The target is a CGNR zinc finger domain-containing protein from Alphaproteobacteria. The site is a mostly helical surface, edged by loops, that mixes hydrophobic and polar side chains.

Here is the target: MTAFHWHDHHFINRQAALDFANMVVWRGQSGREQDRGRSPENLAAWAAFGDLPSPVSSVDRCVEVREAIDGFFRAGTGWPLLVSLYAETLNRDRDPFLSTILHQAMALAFSPDAKRVRVCGNCGWLFIDRTRNANKRWCIAGLCGSRTKARRYYARKKQQLSAST

And here is the starting design, an 81-residue minibinder: MSLLSNNLIIYSVEVLSVERKGDYTVAKIKAVVEENGERRRRLFRVTSKESFADPSNIDKAQVAALFAGIFPDFKVEELEE

In silico complex, binder last:
């Protein structure tokens, strides 16, 4: 099995914590949700694309950290959990992939950008809205960062349903 | 592509001491970090007015020490050795 092919449009924030959370696209949308972070190959490829160390933790541990980060920035909950995970990844797990991502989450949480984190109305991705009015509703150009893959998927689906294929 | 807001990869952190000095918490930490592709061992003294000055609250001291390098209103000194 080859790893998921990561591209620049999967990294809309250039910020490890939010882009890590965005491995899930169309989050919460039944039948559409895709979790691209559920294999060691995908995680290693993501780390390499992002110039991060390769993860040494299990997939389940990486997902646990990712979901804690997503929960905090999406719903404003779980700060004590994030602090505990940060300490654990530094002292117990000794996984610089996870500890660096959690460090970036802490840095964002304390920065002025924390109140500019938004949820994309289409794909559910987290993004930093740097516009003056802080009212941007969509992550990129009104469309999701997975548009190229989604467009190819729907084109194949339409062709499969067509009588002419 | 860089995903890091501060170009810092955190490999390890060891809190060597945490002391309360007046209104400040002073933490001495030893960290292995990578900055701009170079892995370095750094010793920091981090000073914070954070209310968790109690040494029994070590995780918060670790967080405050590392974030002090990110927030300019904390004092961070790199110590020799």
């Amino acid at each position: 099995m080859t790893a998921f092919h990561w591209h620049d449009h999967h990294f809309i924030n250039r910020q490890a914590a939010l882009d890590f959370a965005n491995m899930v696209v169309w989050r919460g949308q039944s039948g559409r949700e895709q979790d691209r972070g559920r294999s060691p190959e995908n995680l290693a490829a993501w780390a390499a694309f992002g110039d991060l160390p390769s993860p040494v933790s299990s997939v389940d541990r990486c997902v646990e950290v990712r979901e804690a980060i997503d929960g905090f920035f999406r719903a404003g909950t779980g700060w004590p959990l994030l602090v505990s995970l940060y300490a654990e990844t530094l002292n117990r797990d000794r996984d610089p992939f996870l500890s660096t991502i959690l460090h970036q989450a802490m840095a964002l949480a304390f920065s002025p950008d924390a109140k500019r984190v938004r949820v994309c109305g289409n794909c559910g991705w987290l993004f930093i809205d740097r516009t003056r009015n802080a009212n941007k509703r969509w992550c990129i150009a009104g469309l999701c960062g997975s548009r190229t893959k989604a467009r190819r998927y729907y084109a194949r689906k339409k062709q499969q349903l067509s009588a002419s294929t | 592509m860089s995903l890091l807001s501060n170009n810092l990869i955190i490999y390890s952190v060891e809190v060597l001491s945490v002391e309360r000095k007046g209104d400040y918490t002073v933490a001495k930490i030893k960290a292995v970090v990578e900055e701009n592709g170079e892995r370095r061992r750094r010793l920091f003294r981090v000073t914070s007015k954070e209310s968790f000055a109690d040494p029994s609250n070590i995780d918060k001291a670790q967080v405050a020490a590392l974030f002090a390098g990110i927030f300019p209103d904390f004092k961070v000194e790199e110590l020799e050795e």

The structures, and whether each change raises or lowers binding, are computed predictions that no measurement has checked.

At the outset, the binder's N-terminal loop sets L3 in a pocket formed by target F11, R14, A16, W46 and G50. Its first strand runs past target P96, S99 and T100, while its helix and the following loop cover target Y86, A87, H103 and M106. Substitutions always refer to the binder, and each step is compared with the current lead, initially this design.

We begin with L4G, V13Q and Q62E, and predicted affinity is much lower. In the lead, L4 touches target L52 and Q104, V13 rests on L90, and Q62 hydrogen-bonds to N91. The variant has no reliable modelled pose, so we can only suspect that giving up two hydrophobic side chains is costly.

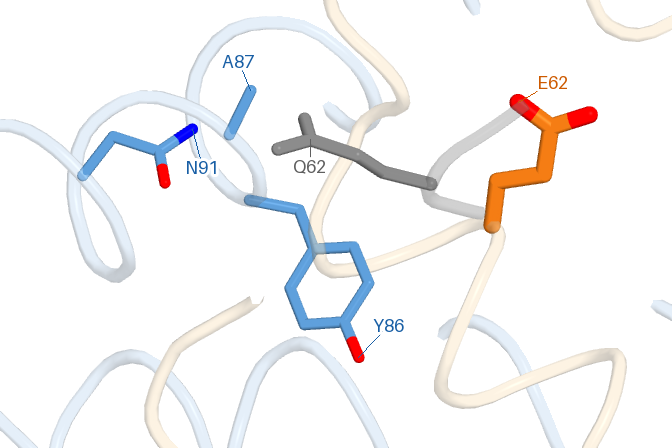
Q62E is overlaid on the earlier pose near target Y86, A87 and N91, with the old side chain gray, the new one orange and target residues blue. The close-ups each come from a single predicted structure, whose polar contacts are dashed; the text follows the consensus of the predictions, so the two can differ.

Next come L3Q and Y11M, which underperform badly in silico. Y11 normally lies against target P96, and L3 fills the pocket beside W46. The variant's placement is uncertain, but a polar glutamine seems a poor occupant for that pocket.

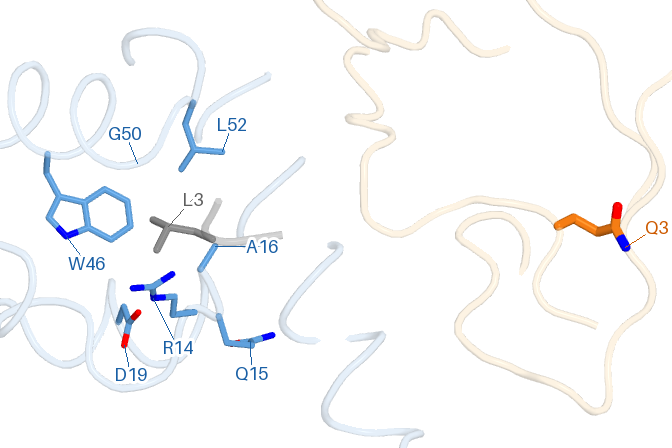
L3Q is overlaid on the earlier pose among target R14, A16, W46, G50 and L52.

With N36K and Q62L, the design is expected to be a much stronger binder. Position 36 makes no lasting target contact before or after. L62 trades a hydrogen bond to target N91 for packing against it, while binder L3 and V13 gain backbone hydrogen bonds to target G50 and L90. The leucine may let the binder sit more snugly, though its effect is not isolated. Both substitutions enter the current lead.

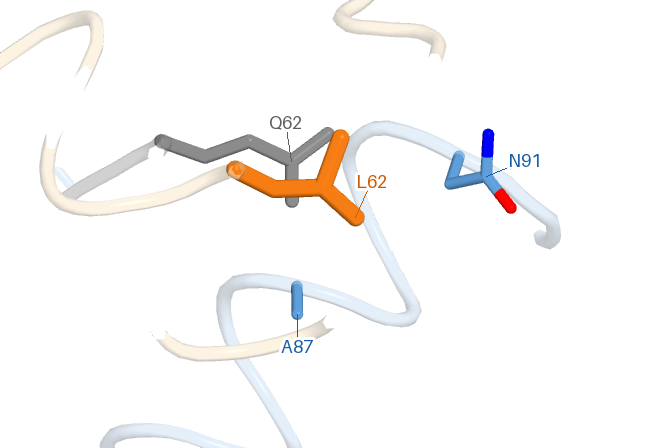
Q62L is shown beside target A87 and N91.

The following step, D59A, I70E and E80K, is predicted to destabilize the complex severely. A59 shifts from target A87 to V83 and Y86, and position 80 stays clear of the target. I70 had covered target W79 and F110, contacts that glutamate gives up. A charge facing that aromatic patch is a likely culprit, and the backbone bond to target L90 also disappears.

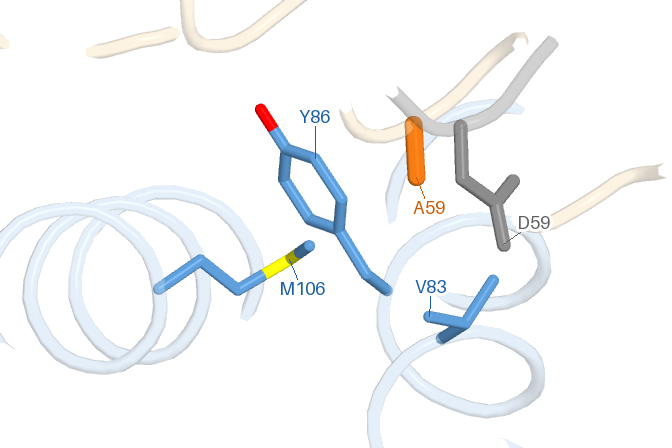
D59A is shown near target V83, Y86 and M106, with the old binder laid onto the new pose.

Now we take S2P, L3M and V13A, and predicted affinity is higher. The N-terminal loop shifts by one residue. M3 leaves the pocket, and binder L4 takes over, contacting target F11, R14, Q15, A16, W46, G50 and L52. Where S2 only grazed the target, P2 lies against F11, R14 and F49, and its rigid ring may steady this arrangement. A13 keeps both the packing and the backbone bond to target L90. All three are carried forward.

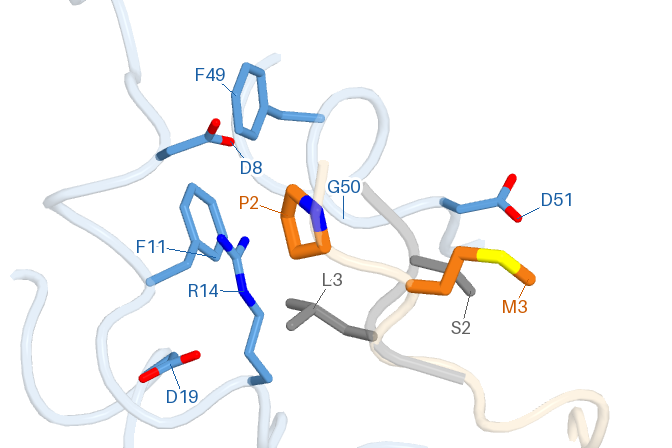
L3M and S2P are shown near target F11, R14, F49, G50 and D51.

Y11Q with F67Q leaves predicted affinity about the same. Q11 still touches target P96. Q67 keeps the phenylalanine's contacts with target H103, M106 and A107 and adds hydrogen bonds to H103, perhaps offsetting a few contacts lost elsewhere. The current lead stays.

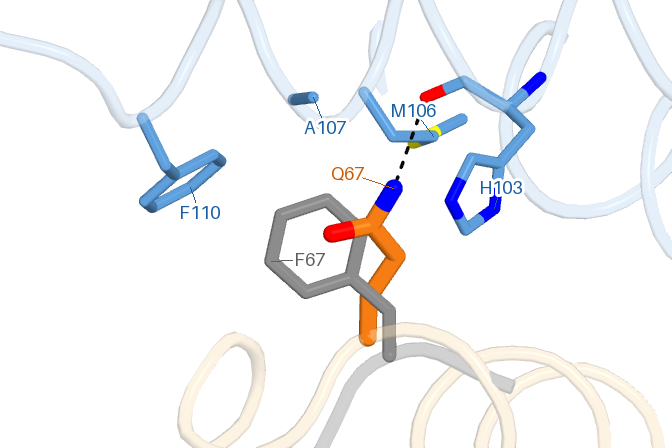
F67Q is shown against target H103, M106, A107 and F110.

S12A and D59Y are expected neither to help nor to hurt. A12 settles against target R94, and Y59 extends beyond A87 to S84 and E88, while binder I10 loses target Y86. Here a broader footprint brings no computed benefit, and the pair is left behind.

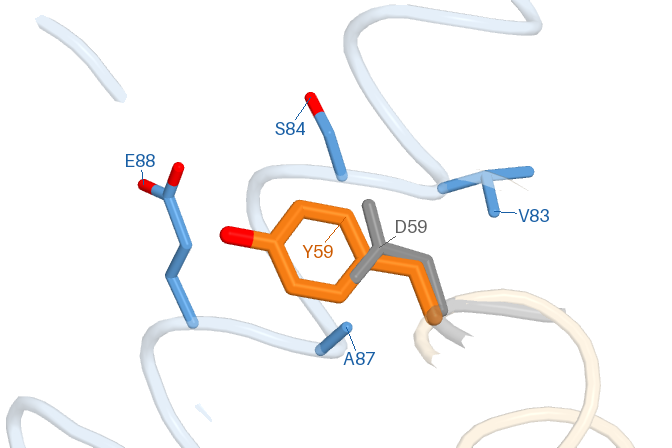
D59Y is shown beside target V83, S84, A87 and E88.

Combining I10A, Y11T and L62H gives what is expected to be a far weaker binder, with no dependable pose. In the lead, I10 contacts target Y86, S99, T100 and H103, Y11 covers P96, and L62 meets N91. Shrinking two neighbouring strand residues while making position 62 more polar may remove too much packing at once.

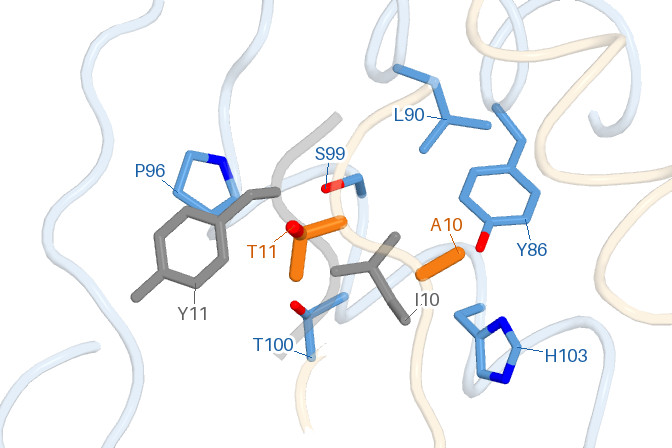
I10A and Y11T are overlaid on the earlier pose near target Y86, P96, S99, T100 and H103.

For M3L, I10L and A13L, predicted affinity falls sharply. Position 3 still only brushes the target. L10 keeps its backbone bonds to target S99 and T100 but trades packing there for L90, which L13 also touches. Meanwhile binder P2 loses target F11 and F49, and L4 loses F11. A loosened loop may contribute, but these contacts do not fully explain so large a drop.

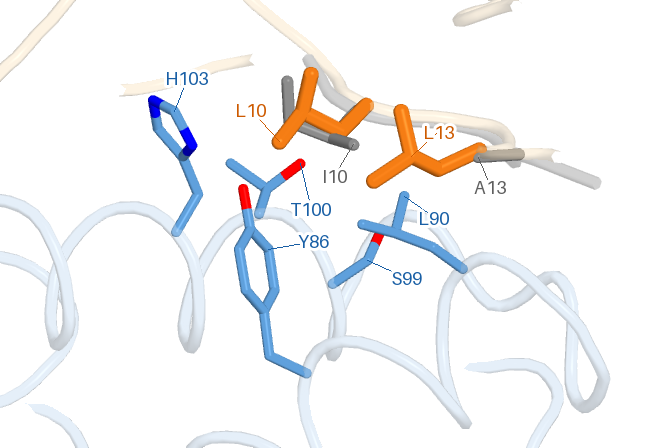
I10L and A13L are shown near target Y86, L90, S99, T100 and H103.

I10L, D59A and V63K together are expected to hurt considerably, and the binder cannot be placed with confidence. Besides altering the strand at I10 and the contact between D59 and target A87, this puts lysine where valine nestled against target Y86 and M106. Burying a charge there would plausibly be costly.

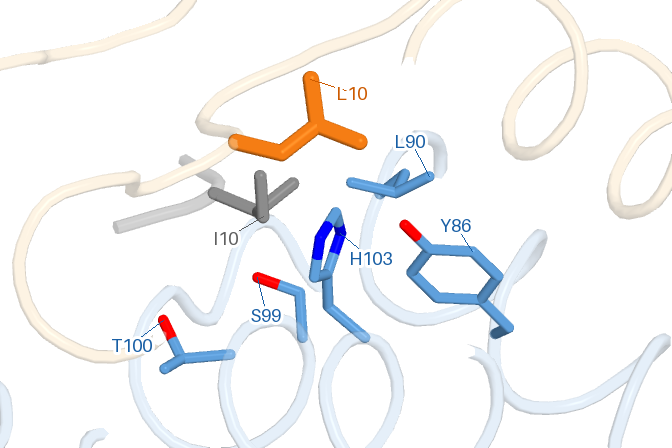
I10L is shown with target Y86, L90, S99, T100 and H103.

We turn to P2E, L4I and K60P, which are predicted to destabilize the complex greatly. No trustworthy pose emerges. P2 had rested on target F11, R14 and F49, and L4 had filled the pocket, which isoleucine's branching may suit less well. K60 scarcely reaches target V83, but proline could disrupt the binder's own helix.

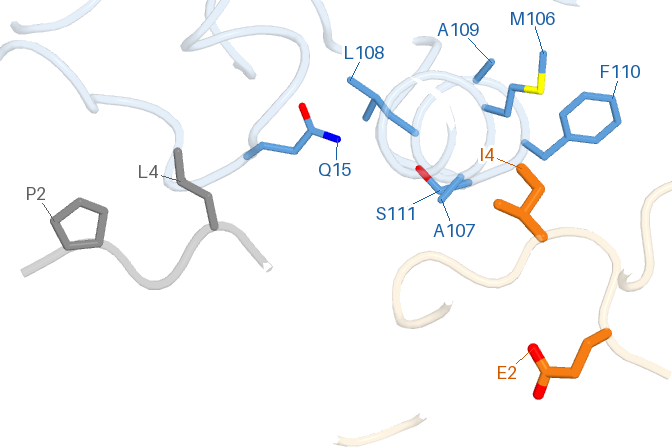
L4I and P2E are overlaid on the earlier pose, with target Q15 and M106 through S111 drawn.

N6R and I9L perform on a par with the current lead in silico. N6 had only skimmed target Q104, whereas R6 hydrogen-bonds to the backbone of target R14. L9 meets target P53 just as isoleucine did. Binder S5 loses its bond to Q104, so gain and loss may cancel, and neither substitution is kept.

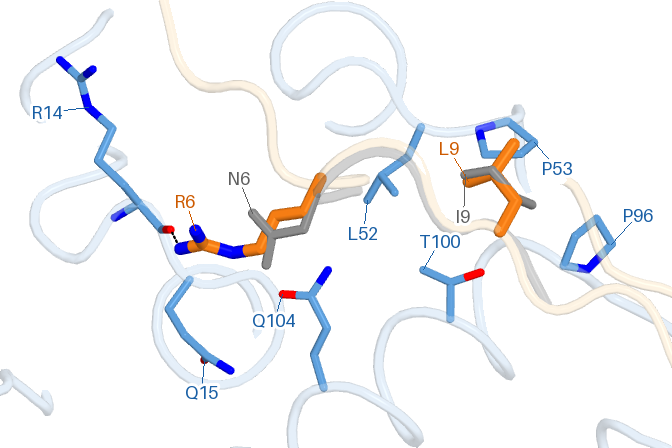
I9L and N6R are shown near target R14, P53 and Q104.

After L4F and N6D, predicted affinity is essentially unchanged. F4 fills the same pocket and also reaches target D19, but forfeits the backbone bonds to G50 and Q104. D6 makes no persistent contact, and binder M3 replaces P2 on target F11 and F49. The pocket apparently accepts a larger hydrophobic residue when the loop adjusts. The lead stands.

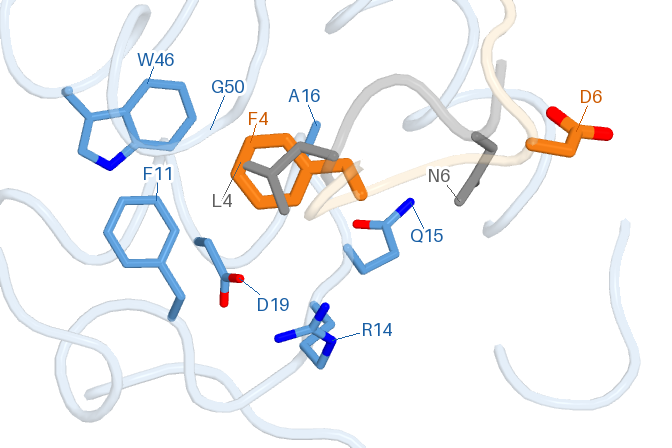
L4F and N6D are shown near target F11, R14, A16, D19, W46 and G50.

I9A, L62F and I70P underperform by a wide margin in silico, leaving the pose unresolved. The original side chains contact target P53, N91 and the patch of W79, M106 and F110, respectively. Proline may distort the loop covering that patch, although either companion could share responsibility.

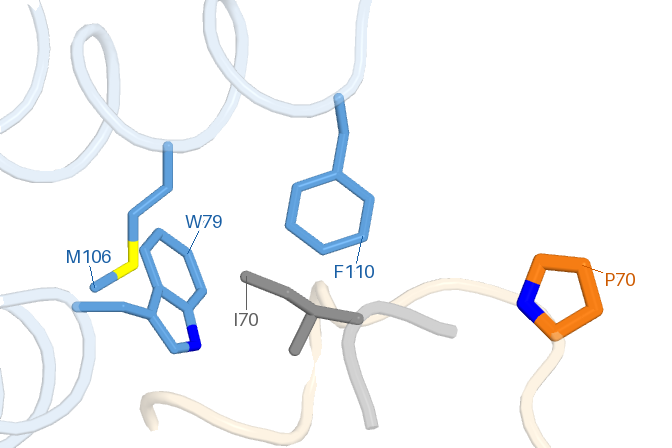
I70P is overlaid on the earlier pose beside target W79, M106 and F110.

With A13L and V63K, predicted affinity is again far lower, and no convincing pose is found. Leucine adds bulk where A13 approaches target L90, and lysine brings charge to the contact with Y86 and M106. Each has appeared in another heavy loss, but neither is tested alone.

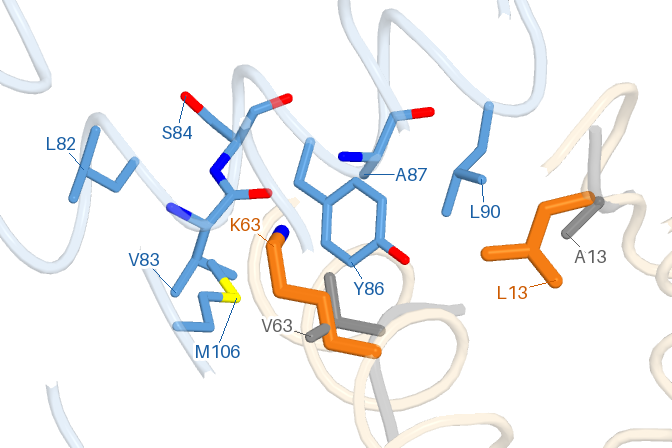
V63K and A13L are overlaid on the earlier pose near target Y86, A87, L90 and M106.

I10T and F67T yield a design expected to bind about as well as the current lead. T10 loses target Y86 but keeps H103 and its backbone bonds, and its hydroxyl adds hydrogen bonds at S99 and T100. T67 only grazes the surface that phenylalanine covered. The new polar contacts may compensate, and the pair is not adopted.

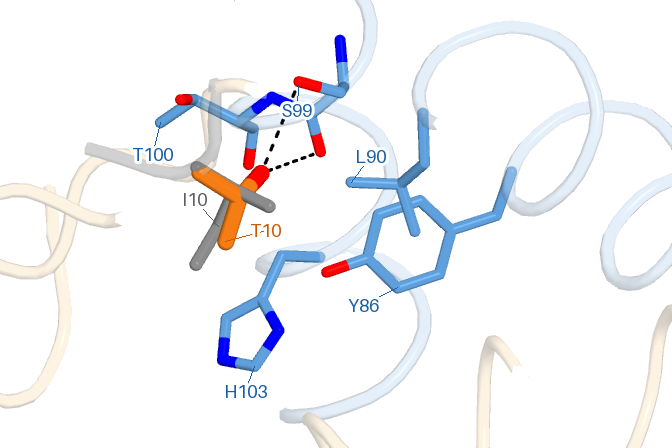
I10T is shown among target Y86, L90, S99, T100 and H103.

The best design overall is therefore the one from step five, carrying S2P, L3M, V13A, N36K and Q62L. Its interface is modelled with confidence, and its predicted affinity is much higher than that of the starting design.

Its sequence is: MPMLSNNLIIYSAEVLSVERKGDYTVAKIKAVVEEKGERRRRLFRVTSKESFADPSNIDKALVAALFAGIFPDFKVEELEE

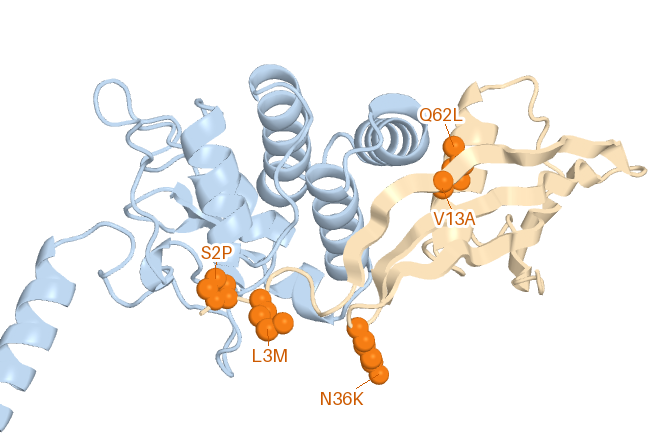
The final complex shows the target in pale blue, the binder in pale orange and side chains that differ from the start as orange spheres.

So what does this target want? The predictions favor a leucine, or comparably a phenylalanine, at binder position 4 in the pocket beside target W46, with P2 resting on target F11 and F49. Along the strand, they favor backbone bonds to target S99, T100 and L90, a beta-branched isoleucine or threonine at position 10, and a small side chain at 13. In and after the helix, they favor leucine at 62, with hydrophobic V63 and I70 covering target Y86, M106, W79 and F110. Binder positions 6, 59 and 67 appear more forgiving.

The predictions argue against charge at binder positions 63 and 70, proline at 60 or 70, and leucine at 10 or 13. Because substitutions always arrive in groups, each of these preferences remains an inference.